The target was a bacterial ADP-ribose pyrophosphatase: MHPGPRRSRGAPLIVKSPAVGVGGLIIRPDGRVLVVRRAHPPGAGSWSLPGGKVRPGERLQEALRREMLEETGLSVLVGPLLDVVEVLREGFHYVVIDYLCTPLGDADMARASDDASELRWVTEQAAQSEDLGLTPEVLRVIDRGLTAWSGTLDEQD

The starting binder was a nanobody, numbered sequentially along its chain: QVQLVESGGGLVQPGGSLRLSCAASGFTFSDFWMNWYRQVPGQGLEWVTSINIVSHPNYADSVKGRFTVSRDNPKSTVSLQMNSLKPEDTGVYYCMASDEYLWDLQHWGQGTQVTVSS

In silico complex, binder last:
């Protein structure tokens, strides 16, 4: 009976499985995208895409629908994958998977959850404004999502 | 090996100014949000301000217009300029680095005392 291979990264080392998160770029019919403002420190007042952690046993699209409903009040149709963000820190590893989303119902029914102080529908130009402080990673997802979304509009059947 | 060291605290009269600094080492400074918290005697920690990785700041209502946070990524420092100080600004000021993808990943300094008193 042999133990499997193990690697130590010095002492003390804690080896953890990567955590997985999902983020949604929700695009409404007029081409605006939804950003959420974080309510509580740390990070209070920051703008980002809605999203959260995947639970054990939960499929990625299942987690995404749950997080969009919890954070924005919207039910969404999940579209293509837009980006994978890998975050490596000492002792921690997590992966964030971002999807294009479209509202299944009335986009005007969006509402902030307890975790968010505010929701905002923004144009691409407004998203690039320094007033929101969006990071390059978020802006890249917005660009990719609008490109993919525009492609679906060109298809009629 | 991770270190955050605050400096610049002291005794100042009401209406005065102080500039706090926080020197960071042992991690990739530019990947982290930088935060200032304060502990008022007999109360818990109170968030004061944050500055994100693209230098966008956010402030608690109680300090807006009086305090200015800034960061210098090449020098791995964050600063807090505190103007128009009031006695209620008295406390121990802590620098904290946080990760925007995993907010529970935090590095804390040991604090610097600010006392606003005549």
């Amino acid at each position: 009976m042999h133990p499997g291979p193990r690697r130590s990264r010095g002492a003390p080392l804690i080896v953890k499985s990567p955590a997985v998160g999902v983020g949604g770029l929700i695009i409404r019919p007029d081409g605006r995208v939804l950003v959420v403002r974080r309510a509580h420190p740390p990070g209070a007042g920051s703008w980002s895409l809605p999203g959260g952690k995947v639970r054990p046993g939960e499929r990625l699209q299942e987690a995404l629908r749950r997080e969009m409903l919890e954070e924005t009040g919207l039910s969404v149709l999940v579209g293509p994958l837009l980006d994978v963000v890998e975050v490596l820190r000492e002792g921690f590893h997590y992966v964030v998977i971002d999807y294009l989303c479209t509202p299944l119902g009335d986009a005007d029914m969006a509402r902030a959850s307890d975790d968010a102080s505010e929701l905002r529908w923004v144009t691409e130009q407004a998203a690039q404004s320094e007033d929101l402080g969006l990071t390059p990673e978020v802006l890249r997802v917005i660009d990719r999502g609008l490109t993919a979304w525009s492609g679906t509009l060109d298809e009629q059947d | 090996q991770v270190q955050l060291v605050e400096s610049g605290g002291g005794l100042v009269q009401p209406g005065g100014s102080l500039r706090l600094s926080c020197a960071a080492s042992g991690f990739t400074f530019s990947d982290f949000w930088m935060n200032w918290y304060r502990q008022v005697p007999g109360q818990g920690l109170e968030w004061v301000t944050s500055i994100n990785i693209v230098s966008h700041p956010n402030y608690a209502d109680s300090v807006k217009g009086r305090f200015t946070v800034s960061r210098d990524n090449p020098k791995s420092t964050v600063s807090l300029q505190m103007n128009s100080l009031k006695p209620e600004d008295t406390g121990v000021y802590y620098c904290m680095a946080s990760d925007e993808y995993l907010w529970d990943l935090q590095h804390w300094g040991q604090g610097t005392q600010v006392t606003v008193s005549s």

All structures and binding effects described here were computed rather than measured.

The first mutant carried H56T in CDR2. Binder H56 had hydrogen-bonded to the backbone of target E130 and D131 and rested against D131, L132 and G133. The change was predicted to destabilize the complex severely. No reliable binding geometry emerged, perhaps because threonine was too short to reach that backbone. The starting sequence remained the template, the best design so far and the basis for each new mutant.

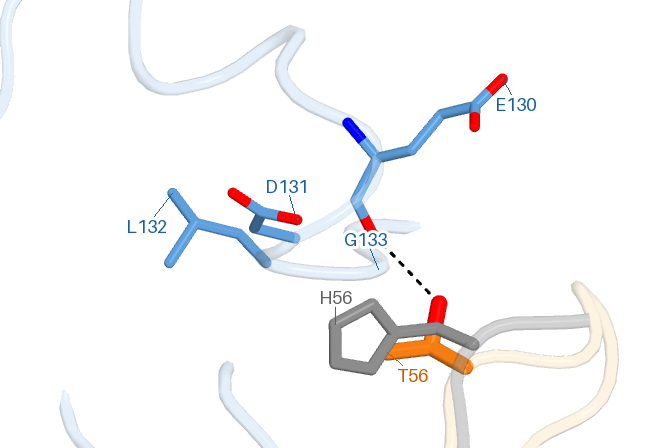
H56T beside target E130 to G133, with the old side chain gray, the new one orange and target residues blue. These views use one predicted model apiece and draw its polar contacts as dashes; a bond that most other predictions lack is treated as absent in the text.

F32S/S98Y/Y101E/L102W altered CDR1 and CDR3. Binder F32 had touched target R89, S98 had grazed target P42, Y101 had lain against target V85, V87, Y94 and V96, and L102 had met target F92. The mutant was predicted to grip far more loosely than the template and could not be placed with confidence. A charged glutamate against the valines was a plausible cause, although no change was isolated.

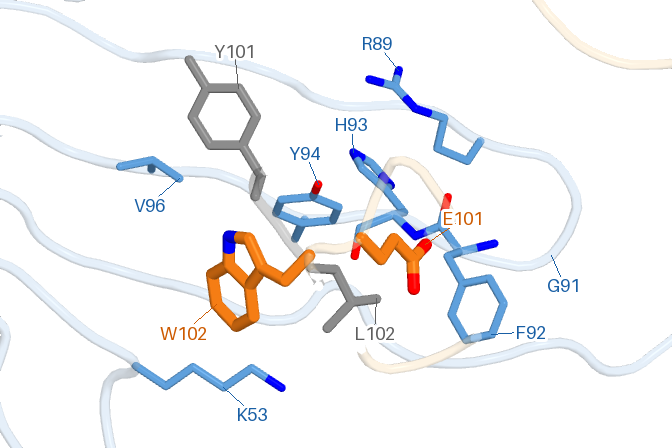
Y101E and L102W overlaid on the template pose, near target F92, Y94 and V96.

Y101H changed only the CDR3 tyrosine that had covered those hydrophobic target strands. Predicted binding improved, and this mutant became the template. H101 kept contact with target Y94 and V96, made a backbone hydrogen bond to Y94, and hydrogen-bonded to E137. Elsewhere, the binder's own Y94 gained contact with target P5. A smaller, polar ring probably suited the boundary between a hydrophobic patch and an acidic helix residue.

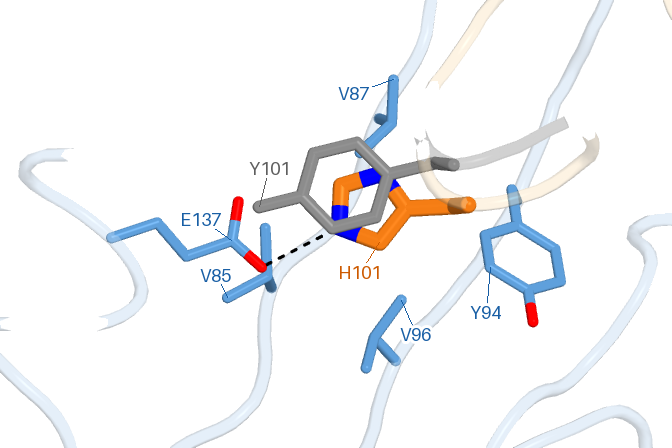
Y101H among target V85, V87, Y94, V96 and E137.

S50K replaced a CDR2 serine that had just brushed target G43. Recognition of the target was predicted to deteriorate sharply, leaving no well-defined complex. The long, charged lysine probably found too little room against this target loop.

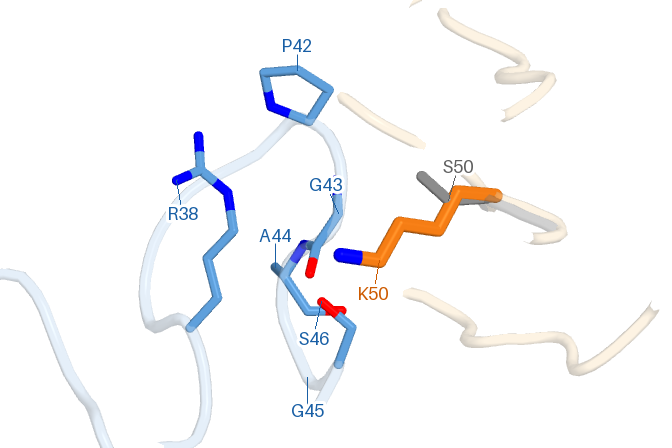
S50K overlaid on the template pose, near target R38 and P42 to S46.

E100R reversed the charge of a CDR3 glutamate that had sat close to target E137. As a predicted binder, the mutant was far inferior to the template, and its position was uncertain. Charge alone would have favored the swap, so arginine's bulk or its repulsion by target R89 may have mattered more.

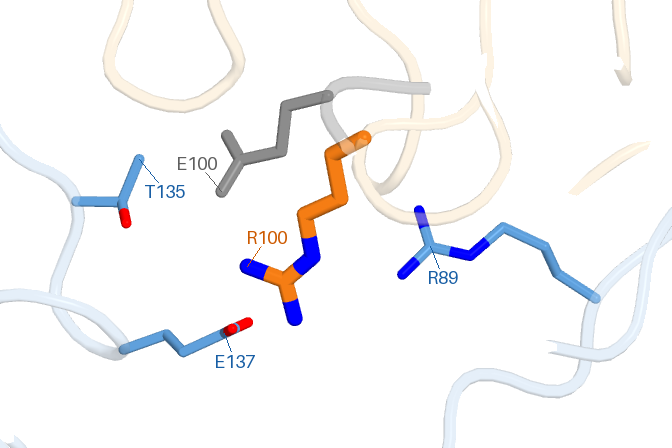
E100R overlaid on the template pose, near target R89, T135 and E137.

S50T added a methyl group to the binder serine bordering target G43. The change was predicted to stabilize the complex and joined Y101H in the template. T50 still only brushed G43, while binder H107 gained a hydrogen bond to target E90 and binder D31 lost its packing against target R89. The local contacts did not explain the gain, though a small branched residue may have steadied the binder where lysine could not fit.

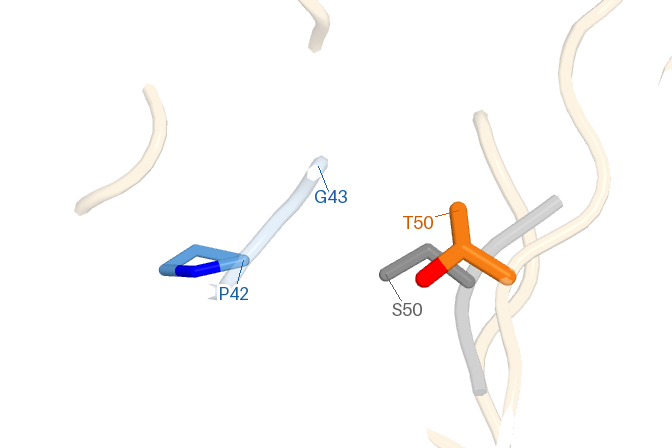
S50T beside target P42 and G43.

N52G/L102H/D104F/L105G spanned CDR2 and CDR3. Binder N52 had hydrogen-bonded to the backbone of target G133, L102 now lay against target V87, F92 and Y94, and L105 touched target R89 and F92. Binder D104 had no lasting partner. The modelled grip was much looser than the template's, with no dependable arrangement. The two glycines may have both removed contacts and made the loops too flexible.

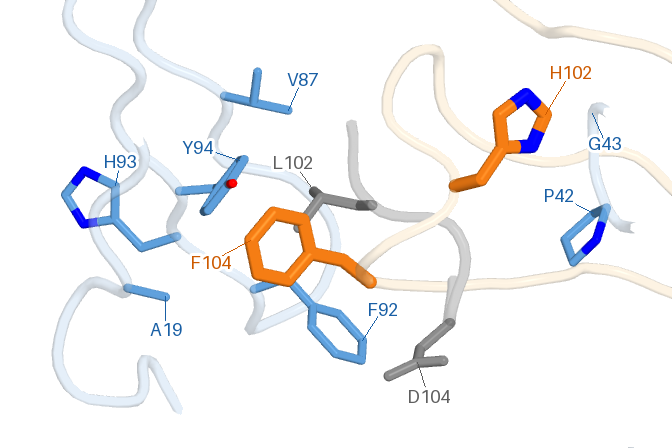
L102H and D104F overlaid on the template pose, near target P42, V87, F92 and Y94.

N52Y/H56Y/D99P/L102A replaced the two CDR2 residues bonded to the target backbone at G133 and D131, the aspartate paired with target R89, and the leucine on the hydrophobic strands. Computed binding deteriorated greatly, and no convincing complex formed. Losing a salt bridge, hydrogen bonds and nonpolar surface could all have contributed.

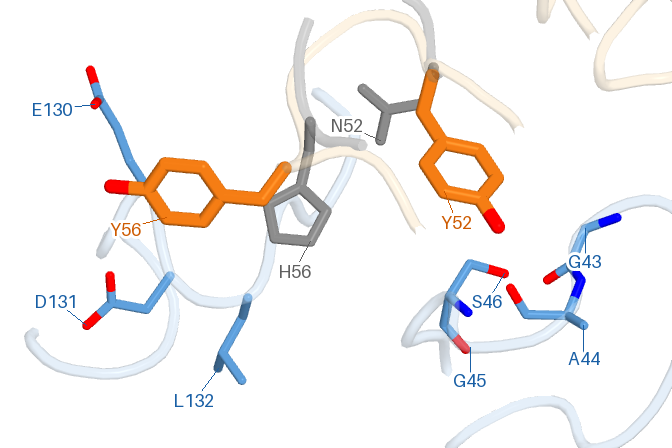
H56Y and N52Y overlaid on the template pose, near target G43 to S46 and E130 to L132.

N58D put a negative charge on a CDR2 residue that had rested against target G45. Recognition was predicted to worsen markedly, and new contacts could not be assigned. Since aspartate is about the size of asparagine, the charge or the loss of the amide's hydrogen-bond donor was the likely cause.

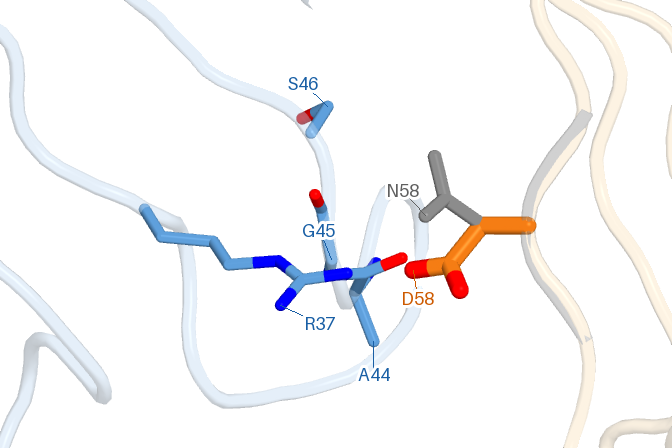
N58D overlaid on the template pose, near target R37, A44, G45 and S46.

W103I replaced a CDR3 tryptophan that had leaned on target R38, P42 and G43. In predicted binding, the mutant was on par with the template, which kept W103. I103 made no persistent contact with the target, suggesting that the large ring had contributed little net stability.

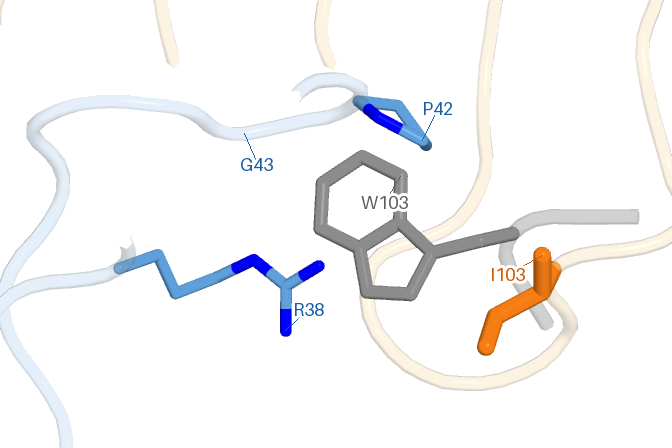
W103I beside target R38, P42 and G43.

D99P/E100Y/L102I/L105F reworked CDR3. Binder D99 had formed the salt bridge to target R89, E100 had hydrogen-bonded to target T135, and both leucines had touched target F92. The set was predicted to destabilize the complex strongly and gave no trustworthy geometry. Loss of the salt bridge or crowding by two new aromatic rings may have been responsible.

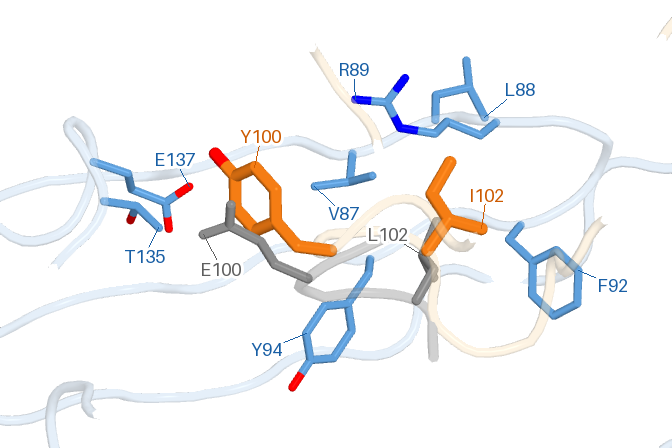
E100Y and L102I overlaid on the template pose, near target V87, F92, T135 and E137.

N58K placed a positive charge at the binder position that had touched target G45. The mutant was expected to hold the target far more loosely than the template did, and it had no settled orientation. Together with N58D, this suggested that the target loop preferred a neutral amide to either charge.

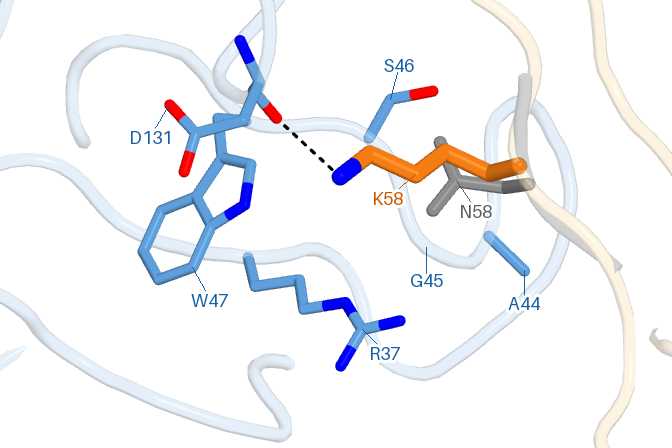
N58K beside target R37, A44 to W47 and D131.

N52L replaced the CDR2 asparagine bonded to the backbone of target G133. Predicted binding fell steeply, with no clear placement on the target. Leucine is broadly similar in shape but has no side-chain hydrogen-bonding groups, so that polar link was probably important.

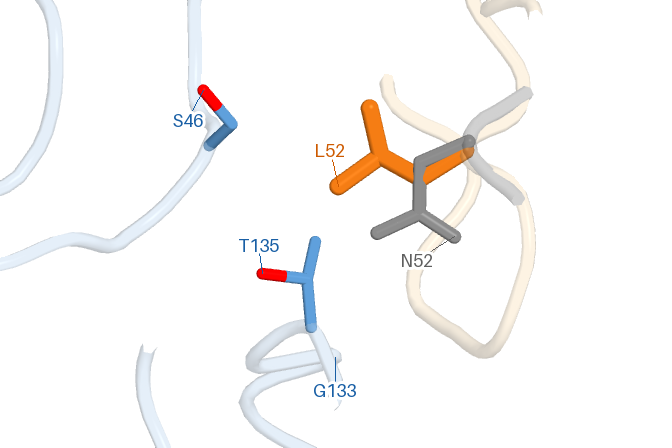
N52L overlaid on the template pose, near target S46, G133 and T135.

D31P/E100P/L102I/D104E altered CDR1 and CDR3. Binder D31 had only grazed target R89, E100 had bonded to target T135 near the like-charged E137, L102 had covered target V87, F92 and Y94, and D104 had lacked a steady contact. Recognition was predicted to improve, and all four changes entered the template. P31 rested on target R89, I102 retained the leucine's partners, and E104 reached target F92. P100 made no lasting contact, while binder H101 and W103 lost their packing against target E137 and G43, respectively. Stiffer loops and relief of charge repulsion were possible reasons, but no single change could be credited.

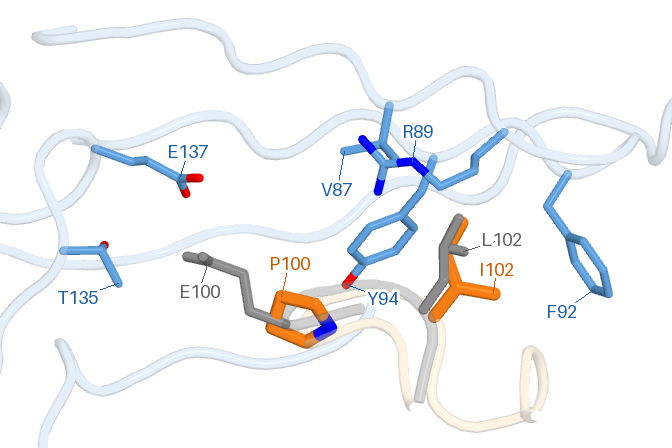
L102I and E100P among target V87, F92, Y94, T135 and E137.

P31D/I102F/E104Y/H107R replaced the binder residues touching target R89, the hydrophobic strands, F92 and E90, respectively. The predictions made this mutant far inferior to the template and left its contacts unresolved. Two added rings may have crowded target F92, and arginine may not have reproduced the histidine's hydrogen bond to E90.

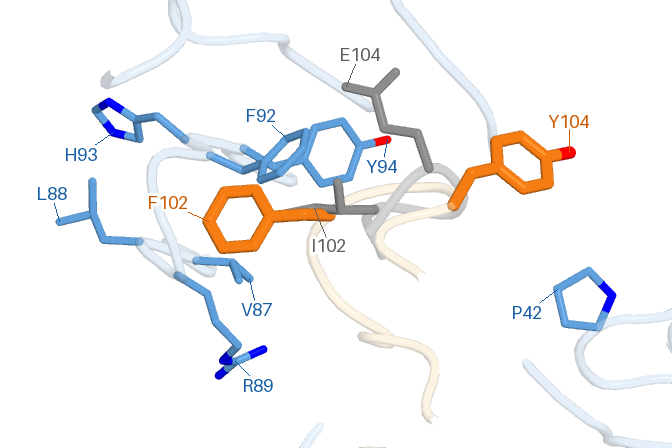
E104Y and I102F overlaid on the template pose, near target V87, F92 and Y94.

F32N/H56Q/N58M/I102L affected all three CDRs. Binder F32 had touched target R89, H56 had bonded to the backbone of target E130, N58 had met target G45, and I102 had lain on the strands. A large destabilization was predicted, with no credible bound arrangement. Earlier templates had tolerated L102, so the other changes seemed likelier causes.

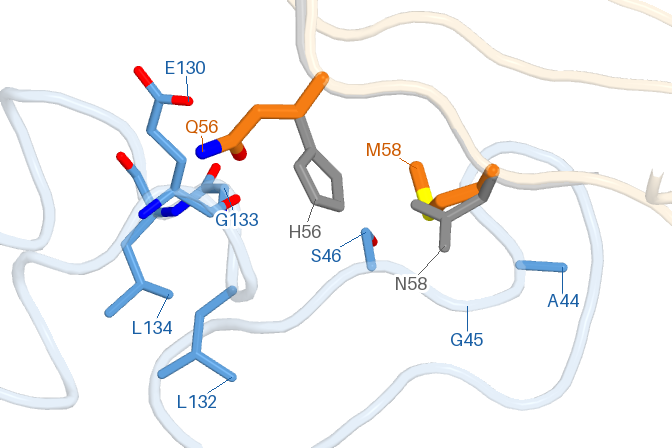
H56Q and N58M overlaid on the template pose, near target G45, E130 and G133.

F27L/N52Y/I53V/I102L also involved all three CDRs. Binder F27 had skimmed target E90, N52 had bonded to target G133, I53 had touched target T135, and I102 had covered the strands. The computed grip was much weaker than the template's, and the interface was undefined. Losing N52 was a plausible cause, given N52L, though the other changes could also have contributed.

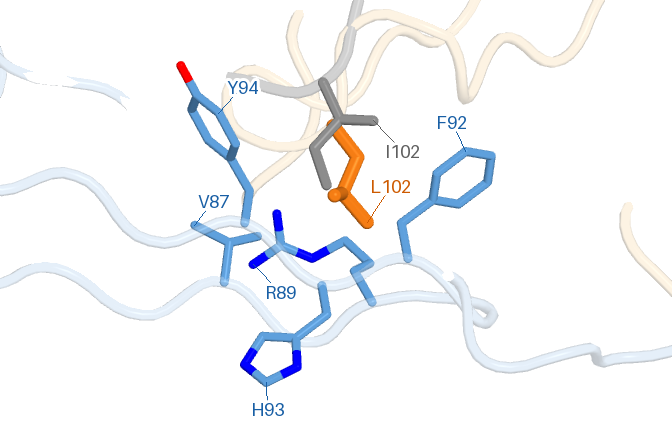
I102L overlaid on the template pose, near target V87, F92 and Y94.

E104Y changed only the CDR3 glutamate that had rested on target F92. Binding was predicted to deteriorate greatly. The nanobody adopted a different pose, with Y104 against target R28, P29, T102 and P103. The bulky ring may have fitted poorly at the original site, and its new contacts evidently did not compensate.

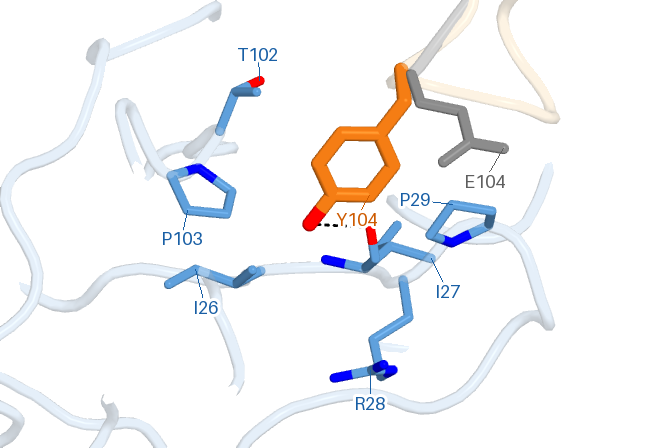
E104Y with the two binders superimposed, near target R28, P29, T102 and P103.

The best design, D31P/S50T/E100P/Y101H/L102I/D104E, was predicted to bind far better than the starting nanobody: QVQLVESGGGLVQPGGSLRLSCAASGFTFSPFWMNWYRQVPGQGLEWVTTINIVSHPNYADSVKGRFTVSRDNPKSTVSLQMNSLKPEDTGVYYCMASDPHIWELQHWGQGTQVTVSS

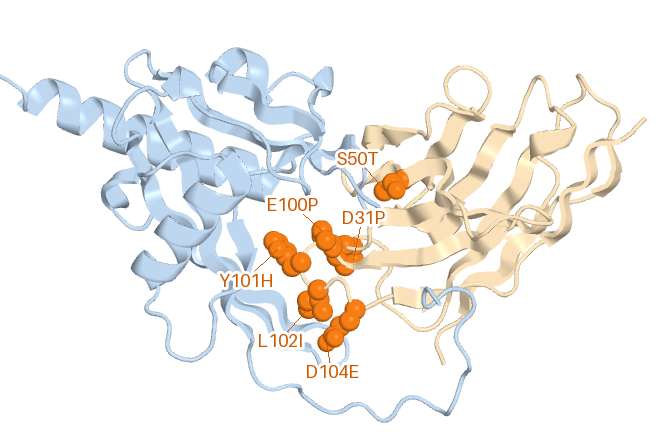
The final complex, with the target pale blue, the binder pale orange and side chains differing from the start as orange spheres.

Overall, the predictions favored a CDR3 that covered target V87, F92, Y94 and V96 with medium-sized side chains: histidine at 101, which also bonded to target E137, and aliphatic residues at 102 and 105. Beside this patch, binder P31, F32 and the acidic D99 engaged target R89, while binder H107 bonded to target E90. In CDR2, they favored the hydrogen-bonding N52 and H56 against the backbone of target E130 to G133, a neutral asparagine at 58, and a small threonine at 50. The prolines at 31 and 100, I102 and E104 were supported only as a group, and W103 appeared replaceable. The predictions argued against lysine at 50, leucine at 52, threonine at 56, either charge at 58, arginine at 100 and tyrosine at 104.